# Fitting a nanobody to a bacterial UDP-glucose 6-dehydrogenase

The surface this nanobody covers on bacterial UDP-glucose 6-dehydrogenase is a largely hydrophobic patch of helix and strand, bordered by loops with charged side chains. All structures and binding outcomes here are computational estimates, and none has been measured.

Target sequence: MGKNLKGKTLGVLGLSFKPNTDDLRDAPSIKIINMLGEKGAKIRAFDPVAMPRASKLLKNVVYCKNSEETAKDADALLIVTEWNEFGQLNLGRIKKLMKRPIIFDGRNIYNPQEVRKLGFIYKGIGR

Starting nanobody: DVQLQASGGGSVQAGGSLRLSCVASQNIARKLLVGWYRQVPGSQRERVALIAFFLESYAGSVEGRFTISRDNAKNSIYLQMNNLKPEDSAVYYCRAKRDNDYWGQGTQVTVSS

Co-folded model of the target and the binder:
Amino acid sequence: MGKNLKGKTLGVLGLSFKPNTDDLRDAPSIKIINMLGEKGAKIRAFDPVAMPRASKLLKNVVYCKNSEETAKDADALLIVTEWNEFGQLNLGRIKKLMKRPIIFDGRNIYNPQEVRKLGFIYKGIGR
Amino acid sequence: DVQLQASGGGSVQAGGSLRLSCVASQNIARKLLVGWYRQVPGSQRERVALIAFFLESYAGSVEGRFTISRDNAKNSIYLQMNNLKPEDSAVYYCRAKRDNDYWGQGTQVTVSS
Repeated sequence: MGKNLKGKTLGVLGLSFKPNTDDLRDAPSIKIINMLGEKGAKIRAFDPVAMPRASKLLKNVVYCKNSEETAKDADALLIVTEWNEFGQLNLGRIKKLMKRPIIFDGRNIYNPQEVRKLGFIYKGIGR
Repeated sequence: DVQLQASGGGSVQAGGSLRLSCVASQNIARKLLVGWYRQVPGSQRERVALIAFFLESYAGSVEGRFTISRDNAKNSIYLQMNNLKPEDSAVYYCRAKRDNDYWGQGTQVTVSS
């Protein structure tokens, strides 16, 4: 991905600290989105619950209605909160929507072999 | 629970270098966000450098002089500090976070003119 993300669109799935809450206290998503913005990225984001609160804290983010809209034309997806619905996505369809089929999985919700078999470049944390 | 132990601080003259180390008691590789902050007495802790995913970010005042790195096999985070300035003097704290937020005990860096 390089140090300069101008012209790149990053999809962020999950904003809250944990699933089933809109709590953004100490949520990694805030820092990660700010880091992406510092590199010039266009940011699309979805969280089932926390978007109203997140919009008060973050600038220059496009809030999407669902995971597929977040993935559309994205150069990568970043999984930040382990909401159950993210683990149940139709990844074949997600790949077709993305500009580049790259997943950074910050919560290790996917099986790396299965995701790579679908044609993704996949990177989890600590594996 | 993760315990972080910071080390490598000390006194140097301006223009010098130091390398800070932060050793985690458990698997640092599973932390989504790791980094270094610093604090001068009477001020809030400020971000120095962070790693998350493929991203590294630096405070503007240290960019080009400091380099953060992560060695998951050694459960360690490092900060290479080159061309040090008196305004870099502070207590440096390492941080690691996935769900809970863990901080090292701090290591003092003092840069003299």

Numbering is sequential along each chain rather than by an antibody scheme. Target residues are marked as such, and all others are the nanobody's. Each round alters the current lead, initially the starting design.

## Round 1: Phe53 to Tyr, Phe54 to Tyr, Arg98 to Asn

How do added hydroxyls and a lost charge fare? Predicted affinity decreases sharply, and no reliable pose emerges. In the lead, CDR2's Phe53 rests on target Ile32, Leu78, Val80, Phe104 and Gly106, and Phe54 on target Met1, Leu5 and Phe104. Hydroxyls may be costly to bury there.

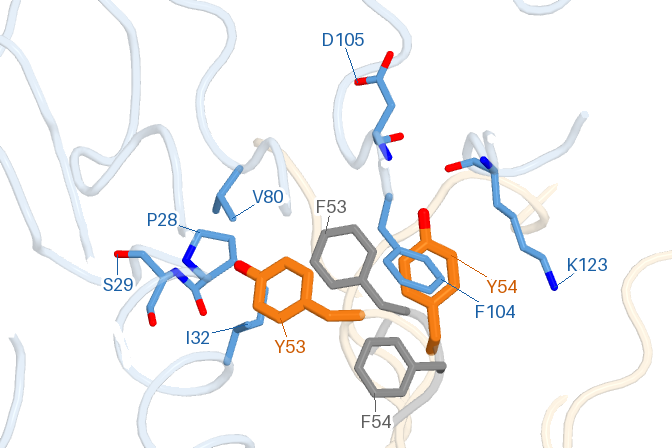
Phe53 to Tyr and Phe54 to Tyr on the lead's pose near target Ile32 and Phe104, with old side chains gray, new ones orange and target residues blue. Dashes in these pictures mark polar contacts in a single prediction; the text counts only contacts that most of the models share.

## Round 2: Leu32 to Phe, Leu50 to Ile, Ile51 to Phe, Phe53 to Tyr

What do extra rings do? The calculation strongly disfavors them and cannot place the binder confidently. CDR1's Leu32 normally touches target Pro28 and Ile32, and Leu50 touches target Met35. Crowding is possible, though Tyr53 is also a repeat suspect.

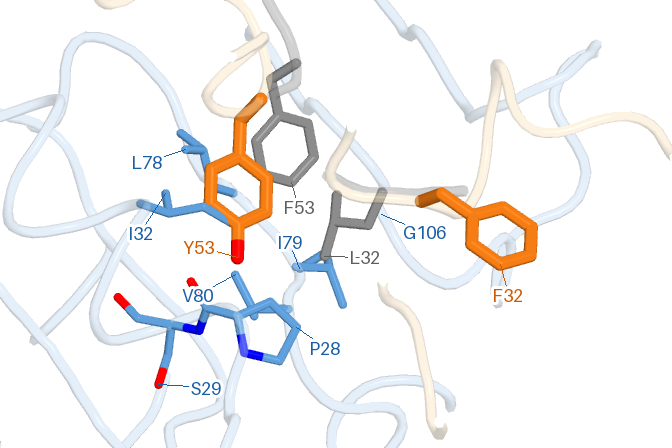
Phe53 to Tyr and Leu32 to Phe on the lead's pose, near target Pro28, Ile32 and Val80.

## Round 3: Ile51 to Met, Phe54 to Leu, Ser57 to Phe, Asp99 to Glu

How does this reshaping fare? By the model, it is far less likely to bind, with no dependable pose. Losing Phe54's ring may weaken packing, while a longer acid may disturb the salt bridges from CDR3's Asp99 to target Lys18 and Arg107.

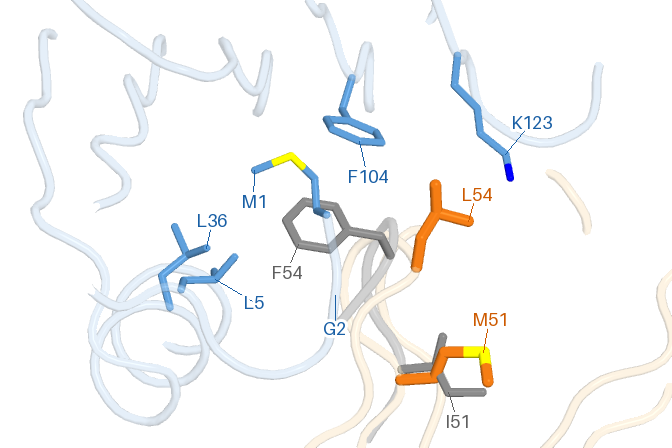
Phe54 to Leu and Ile51 to Met on the lead's pose, near target Met1, Leu5 and Phe104.

## Round 4: Arg30 to Val, Lys97 to Leu, Arg98 to Trp

What if hydrophobic residues replace positive charges? Predicted affinity is about unchanged, and the lead stays. Trp98 lies against target Gly106, Arg107 and Ile125, removing a like-charge pairing. Losses may offset this: Leu97 cannot hydrogen-bond to target Asp26's backbone, and Asp99 loses target Lys18.

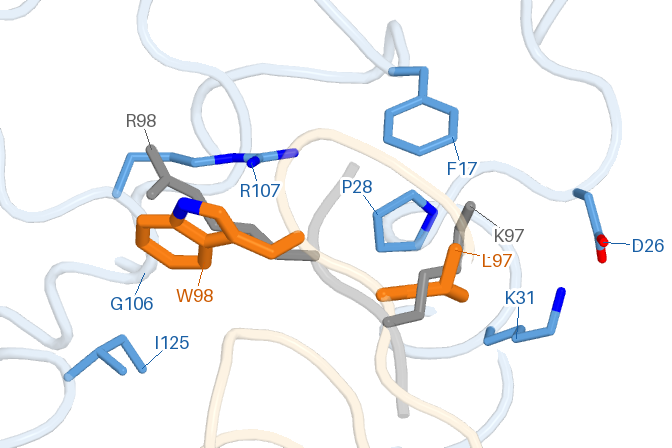
Arg98 to Trp and Lys97 to Leu, near target Phe17, Lys31 and Arg107.

## Round 5: Ala29 to Gln, Ala52 to Leu, Glu56 to Trp

How do larger side chains fare here? The calculation disfavors them. Gln29 adds a hydrogen bond to target Gly126, but position 56 loses its backbone bond to target Lys39. Leu52 reaches target Lys31 while Leu32 and Leu33 lose helix contacts, suggesting that it crowds its neighbours.

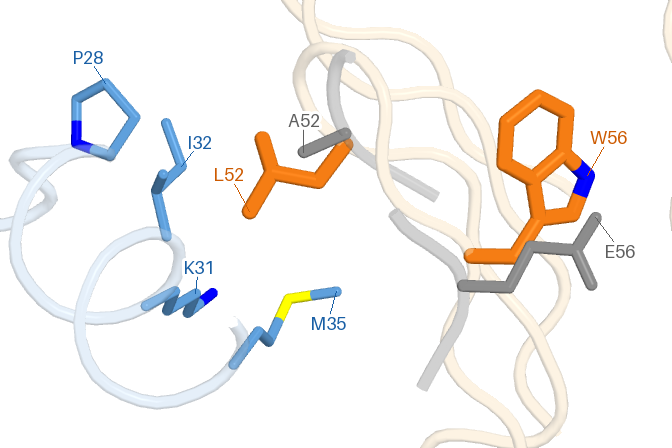
Ala52 to Leu and Glu56 to Trp, near target Lys31, Ile32 and Met35.

## Round 6: Ser57 to Thr, Lys97 to Val, Asp99 to Tyr

What follows when CDR3 trades two charges for packing? Predicted affinity decreases. Tyr99 meets target Phe17 and hydrogen-bonds to target Glu82, but apparently cannot make up for the lost salt bridges. Val97 also gives up the bond to target Asp26.

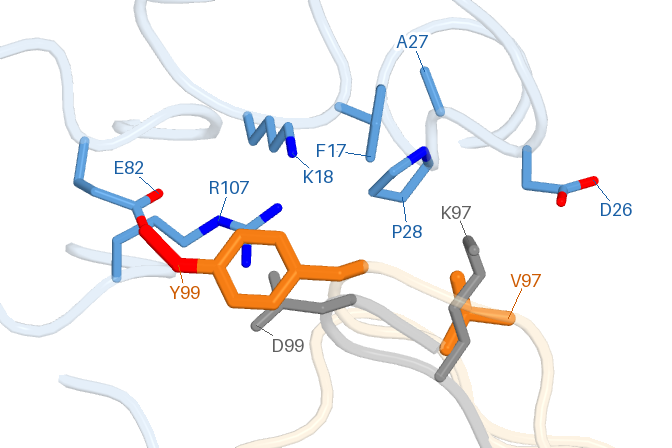
Asp99 to Tyr and Lys97 to Val, near target Lys18, Asp26, Glu82 and Arg107.

## Round 7: Leu32 to Trp, Phe53 to Met, Leu55 to Phe, Lys97 to Arg

Does shape matter when chemistry stays similar? This variant is strongly disfavored by the calculation, and its pose is uncertain. Trp32 and Phe55 may be too bulky for the target helix, where Leu55 sits on target Met35 and Leu36.

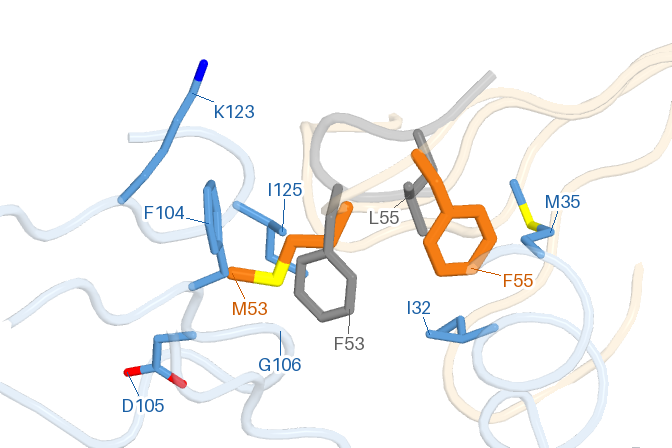
Phe53 to Met and Leu55 to Phe on the lead's pose, near target Ile32, Met35 and Phe104.

## Round 8: Leu50 to Asn, Phe53 to Asn, Asp99 to Gln

How do amides serve at these positions? The model finds binding far less likely and offers no trustworthy pose. Amides probably suit neither the hydrophobic surroundings of positions 50 and 53 nor the positive charges facing 99.

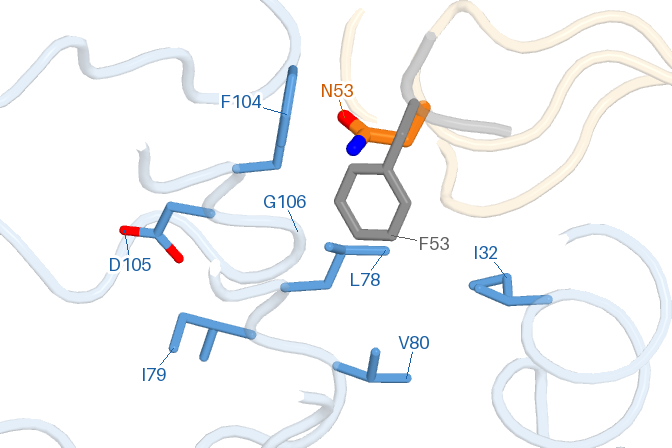
Phe53 to Asn on the lead's pose, near target Leu78, Val80 and Phe104.

## Round 9: Leu32 to Met, Ser57 to Asp, Lys97 to Met, Arg98 to Gly

What comes of flexible side chains and a new acid? Predicted affinity falls. Met32 touches more of the target, but Asp57 approaches the like-charged target Glu38. The bonds from position 97 to target Asp26, Ala29 to target Gly126 and Asp99 to target Lys18 disappear, perhaps outweighing that packing.

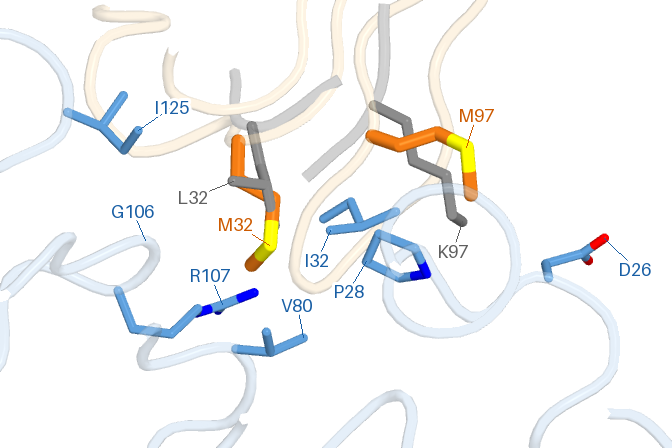
Leu32 to Met and Lys97 to Met, near target Asp26, Pro28 and Val80.

## Round 10: Ala52 to Leu, Lys97 to Tyr

How does Leu52 fare with a different partner? The design is less likely to bind, by the model. The pose shifts, and Tyr97 leaves target Asp26 for target Phe17. Leu32 and Leu33 lose the same helix contacts as in round 5, again suggesting crowding by Leu52.

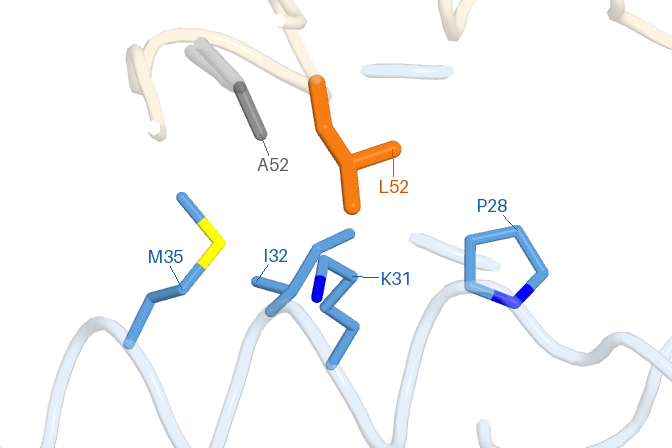
Ala52 to Leu, near target Pro28, Lys31, Ile32 and Met35.

## Round 11: Ala29 to Phe, Arg30 to Gly, Lys31 to Phe, Lys97 to Gln

What happens when CDR1 and CDR3 shed positive charge? Predicted affinity increases, and this becomes the current lead. Phe29 rests on target Ile125 and Gly126, while Gly30 and Phe31 only graze the target. Gln97 keeps the bond to target Asp26 and adds one to target Lys31. An amide can both donate and accept hydrogen bonds, which plausibly helps, though no substitution is tested alone.

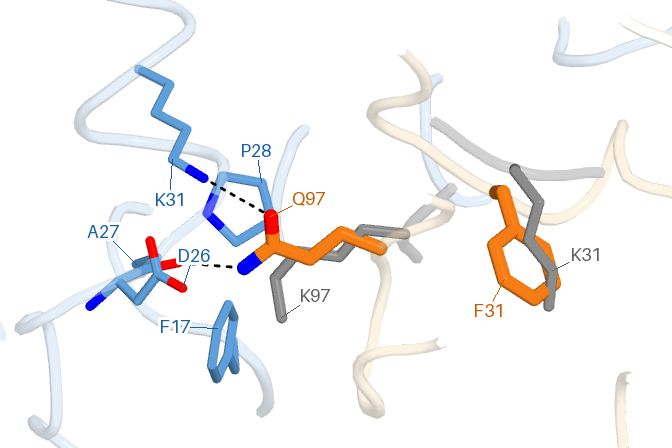
Lys97 to Gln and Lys31 to Phe, near target Asp26, Pro28 and Lys31.

## Round 12: Ala52 to Ser, Phe53 to Val

What if position 53 becomes small and branched? The calculation favors this pair, which is carried forward. Val53 moves to target Lys123, Gly124 and Ile125, and Ser52 makes no lasting contact. Phe54 leaves target Met1 and Leu5 for target Ile32 and Leu78. The hydrophobic patch thus still holds a ring, which may explain why Phe53 can go.

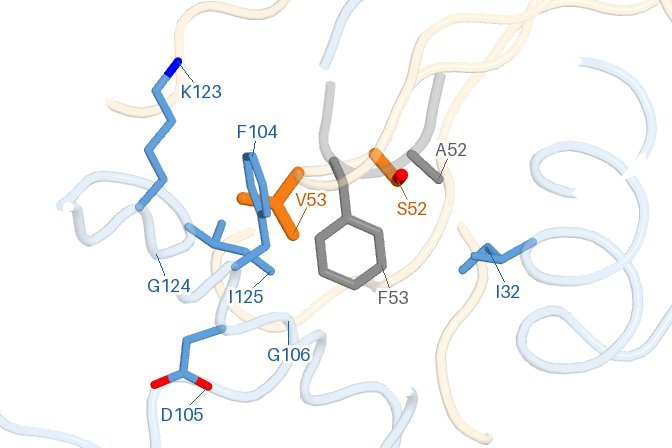
Phe53 to Val and Ala52 to Ser, near target Ile32, Phe104 and Ile125.

## Round 13: Gly30 to Met, Leu32 to Glu, Arg98 to Asn

How does an acid fare at position 32? Predicted affinity drops steeply. Glu32 forms a salt bridge with target Arg107, but Asp99 loses its own, suggesting competition. Position 32 also leaves target Gly106, and Asn98 forfeits the bridge Arg98 makes to target Glu82 in the current lead.

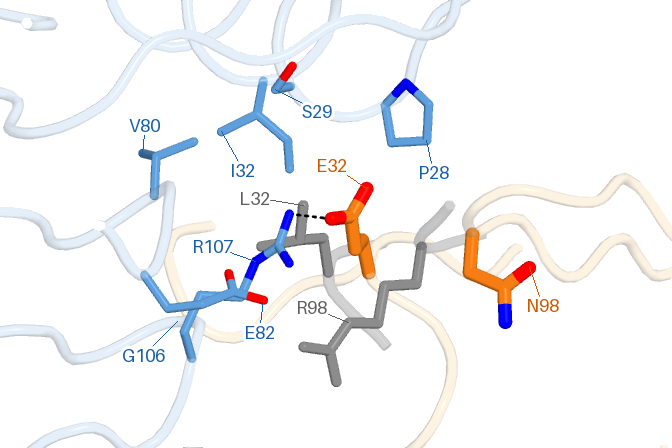
Leu32 to Glu and Arg98 to Asn, near target Pro28, Glu82 and Arg107.

## Round 14: Leu32 to Val, Leu55 to Ile, Arg98 to Gly

What does trimming side chains do? By the model, the result is more likely to bind, and it becomes the current lead. Val32 still touches target Pro28 and Gly106, and Ile55 keeps target Met35, Leu36 and Lys39. Gly98 gives up the bridge to target Glu82 but ends the repulsion with target Arg107. That relief may help, although Gly98 also appeared in the disfavored round 9.

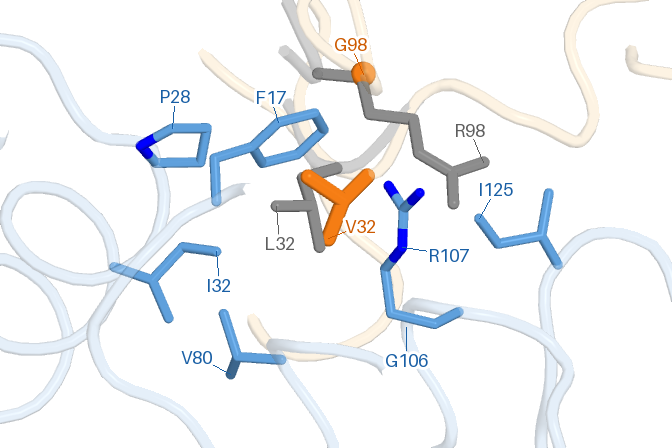
Leu32 to Val and Arg98 to Gly, near target Pro28, Gly106 and Arg107.

## Round 15: Val32 to Gln, Gly98 to Asn

How do amides fare at the trimmed positions? They are heavily disfavored by the calculation, leaving no credible pose. Gln32 would put a polar group against target Pro28, and Asn98 may restrict a loop that glycine leaves flexible.

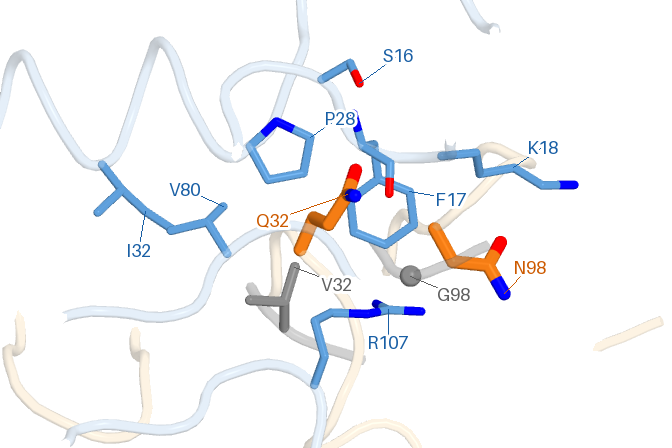
Val32 to Gln and Gly98 to Asn on the lead's pose, near target Pro28 and Arg107.

## Round 16: Phe29 to Ser, Gly98 to Ile, Asp99 to Glu

What if CDR1 loses bulk while CDR3 gains it? Predicted affinity decreases greatly, and the placement is unreliable. Ser29 removes the ring from target Ile125, and Ile98 and Glu99 may misalign the salt bridge to target Arg107.

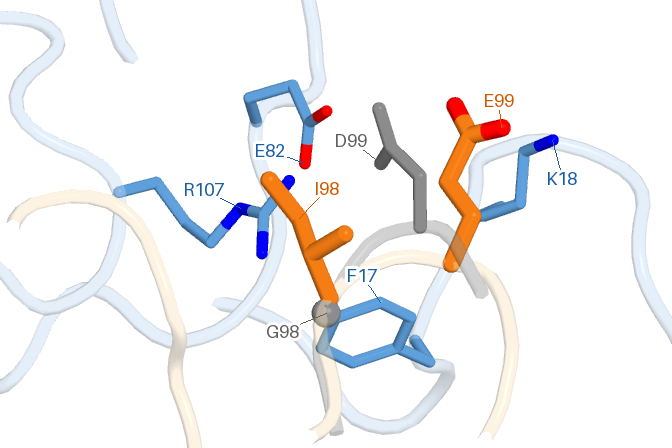
Asp99 to Glu and Gly98 to Ile on the lead's pose, near target Lys18 and Arg107.

## Round 17: Phe31 to Tyr, Ser52 to Met, Asp99 to Ser

How does this mixed set fare? The model rates it much less likely to bind and settles on no firm pose. Ser99 cannot form a salt bridge with target Arg107, and Met52 may crowd the helix as Leu52 seemed to.

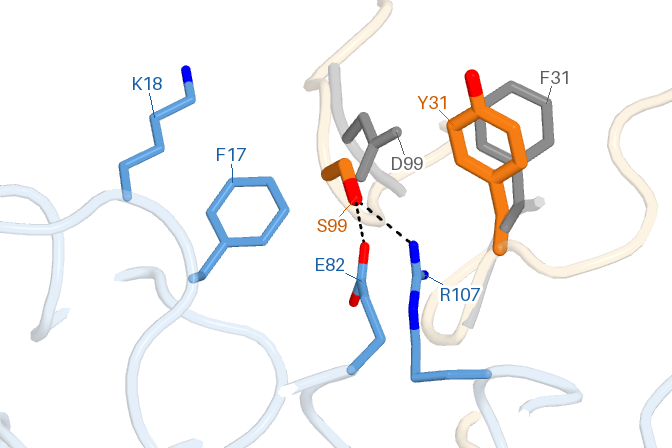
Asp99 to Ser and Phe31 to Tyr, with target Lys18, Glu82 and Arg107.

## Round 18: Gly30 to Arg, Val32 to Ile, Arg95 to Tyr, Gln97 to Arg

What does relocating positive charge do? Predicted affinity falls sharply. Ile32 reaches target Ile32 and Val80, and Arg47 pairs with target Glu38. However, Tyr95 surrenders a salt bridge to target Asp26, and position 97 and Tyr37 lose hydrogen bonds to target Lys31. Tyr95's new bond to that lysine apparently does not compensate.

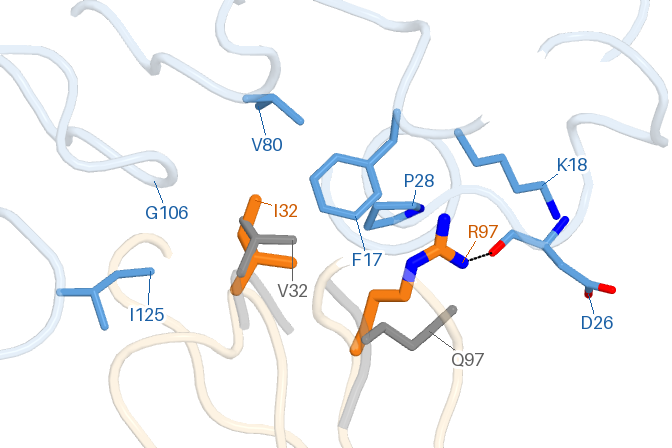
Val32 to Ile and Gln97 to Arg, near target Asp26, Pro28 and Val80.

## What this target wants from a binder

The best design combines rounds 11, 12 and 14. Its modelled interface is confident, and its predicted affinity is far above the starting design's.

Final nanobody: DVQLQASGGGSVQAGGSLRLSCVASQNIFGFVLVGWYRQVPGSQRERVALISVFIESYAGSVEGRFTISRDNAKNSIYLQMNNLKPEDSAVYYCRAQGDNDYWGQGTQVTVSS

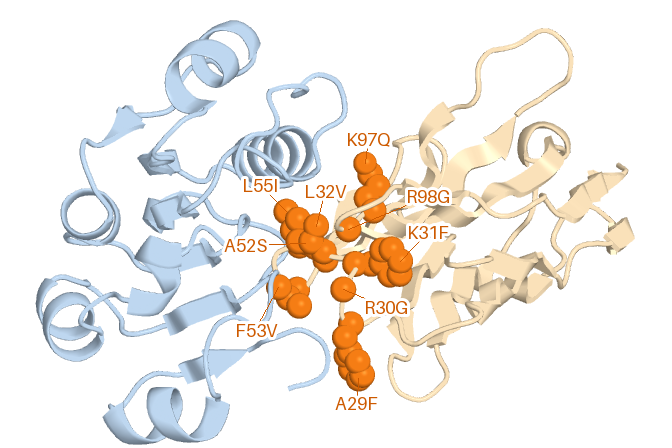
The final complex, with the target pale blue, the binder pale orange and changed side chains as orange spheres.

The predictions favor a phenylalanine on the patch formed by target Ile32, Leu78, Val80, Phe104 and Gly106, finally supplied by Phe54. Around it they favor compact hydrophobic residues: Val32 on target Pro28, Leu33 on target Pro28 and Lys31, and Leu50 and Ile55 on target Met35. Val53 and Phe29 cover target Ile125.

At the charged rim, they favor Asp99 opposite target Arg107, Arg95 opposite target Asp26, and Gln97 bonding to both target Asp26 and Lys31, with framework Tyr37 also engaging that lysine. Positions 52 and 98 are small in the best design.

The calculations argue against polar residues or large rings at 32, bulk at 52, tyrosine or asparagine at 53, and replacing Asp99. Extra packing is often disfavored when it costs polar contacts. Because substitutions always came in groups, these preferences remain inferences.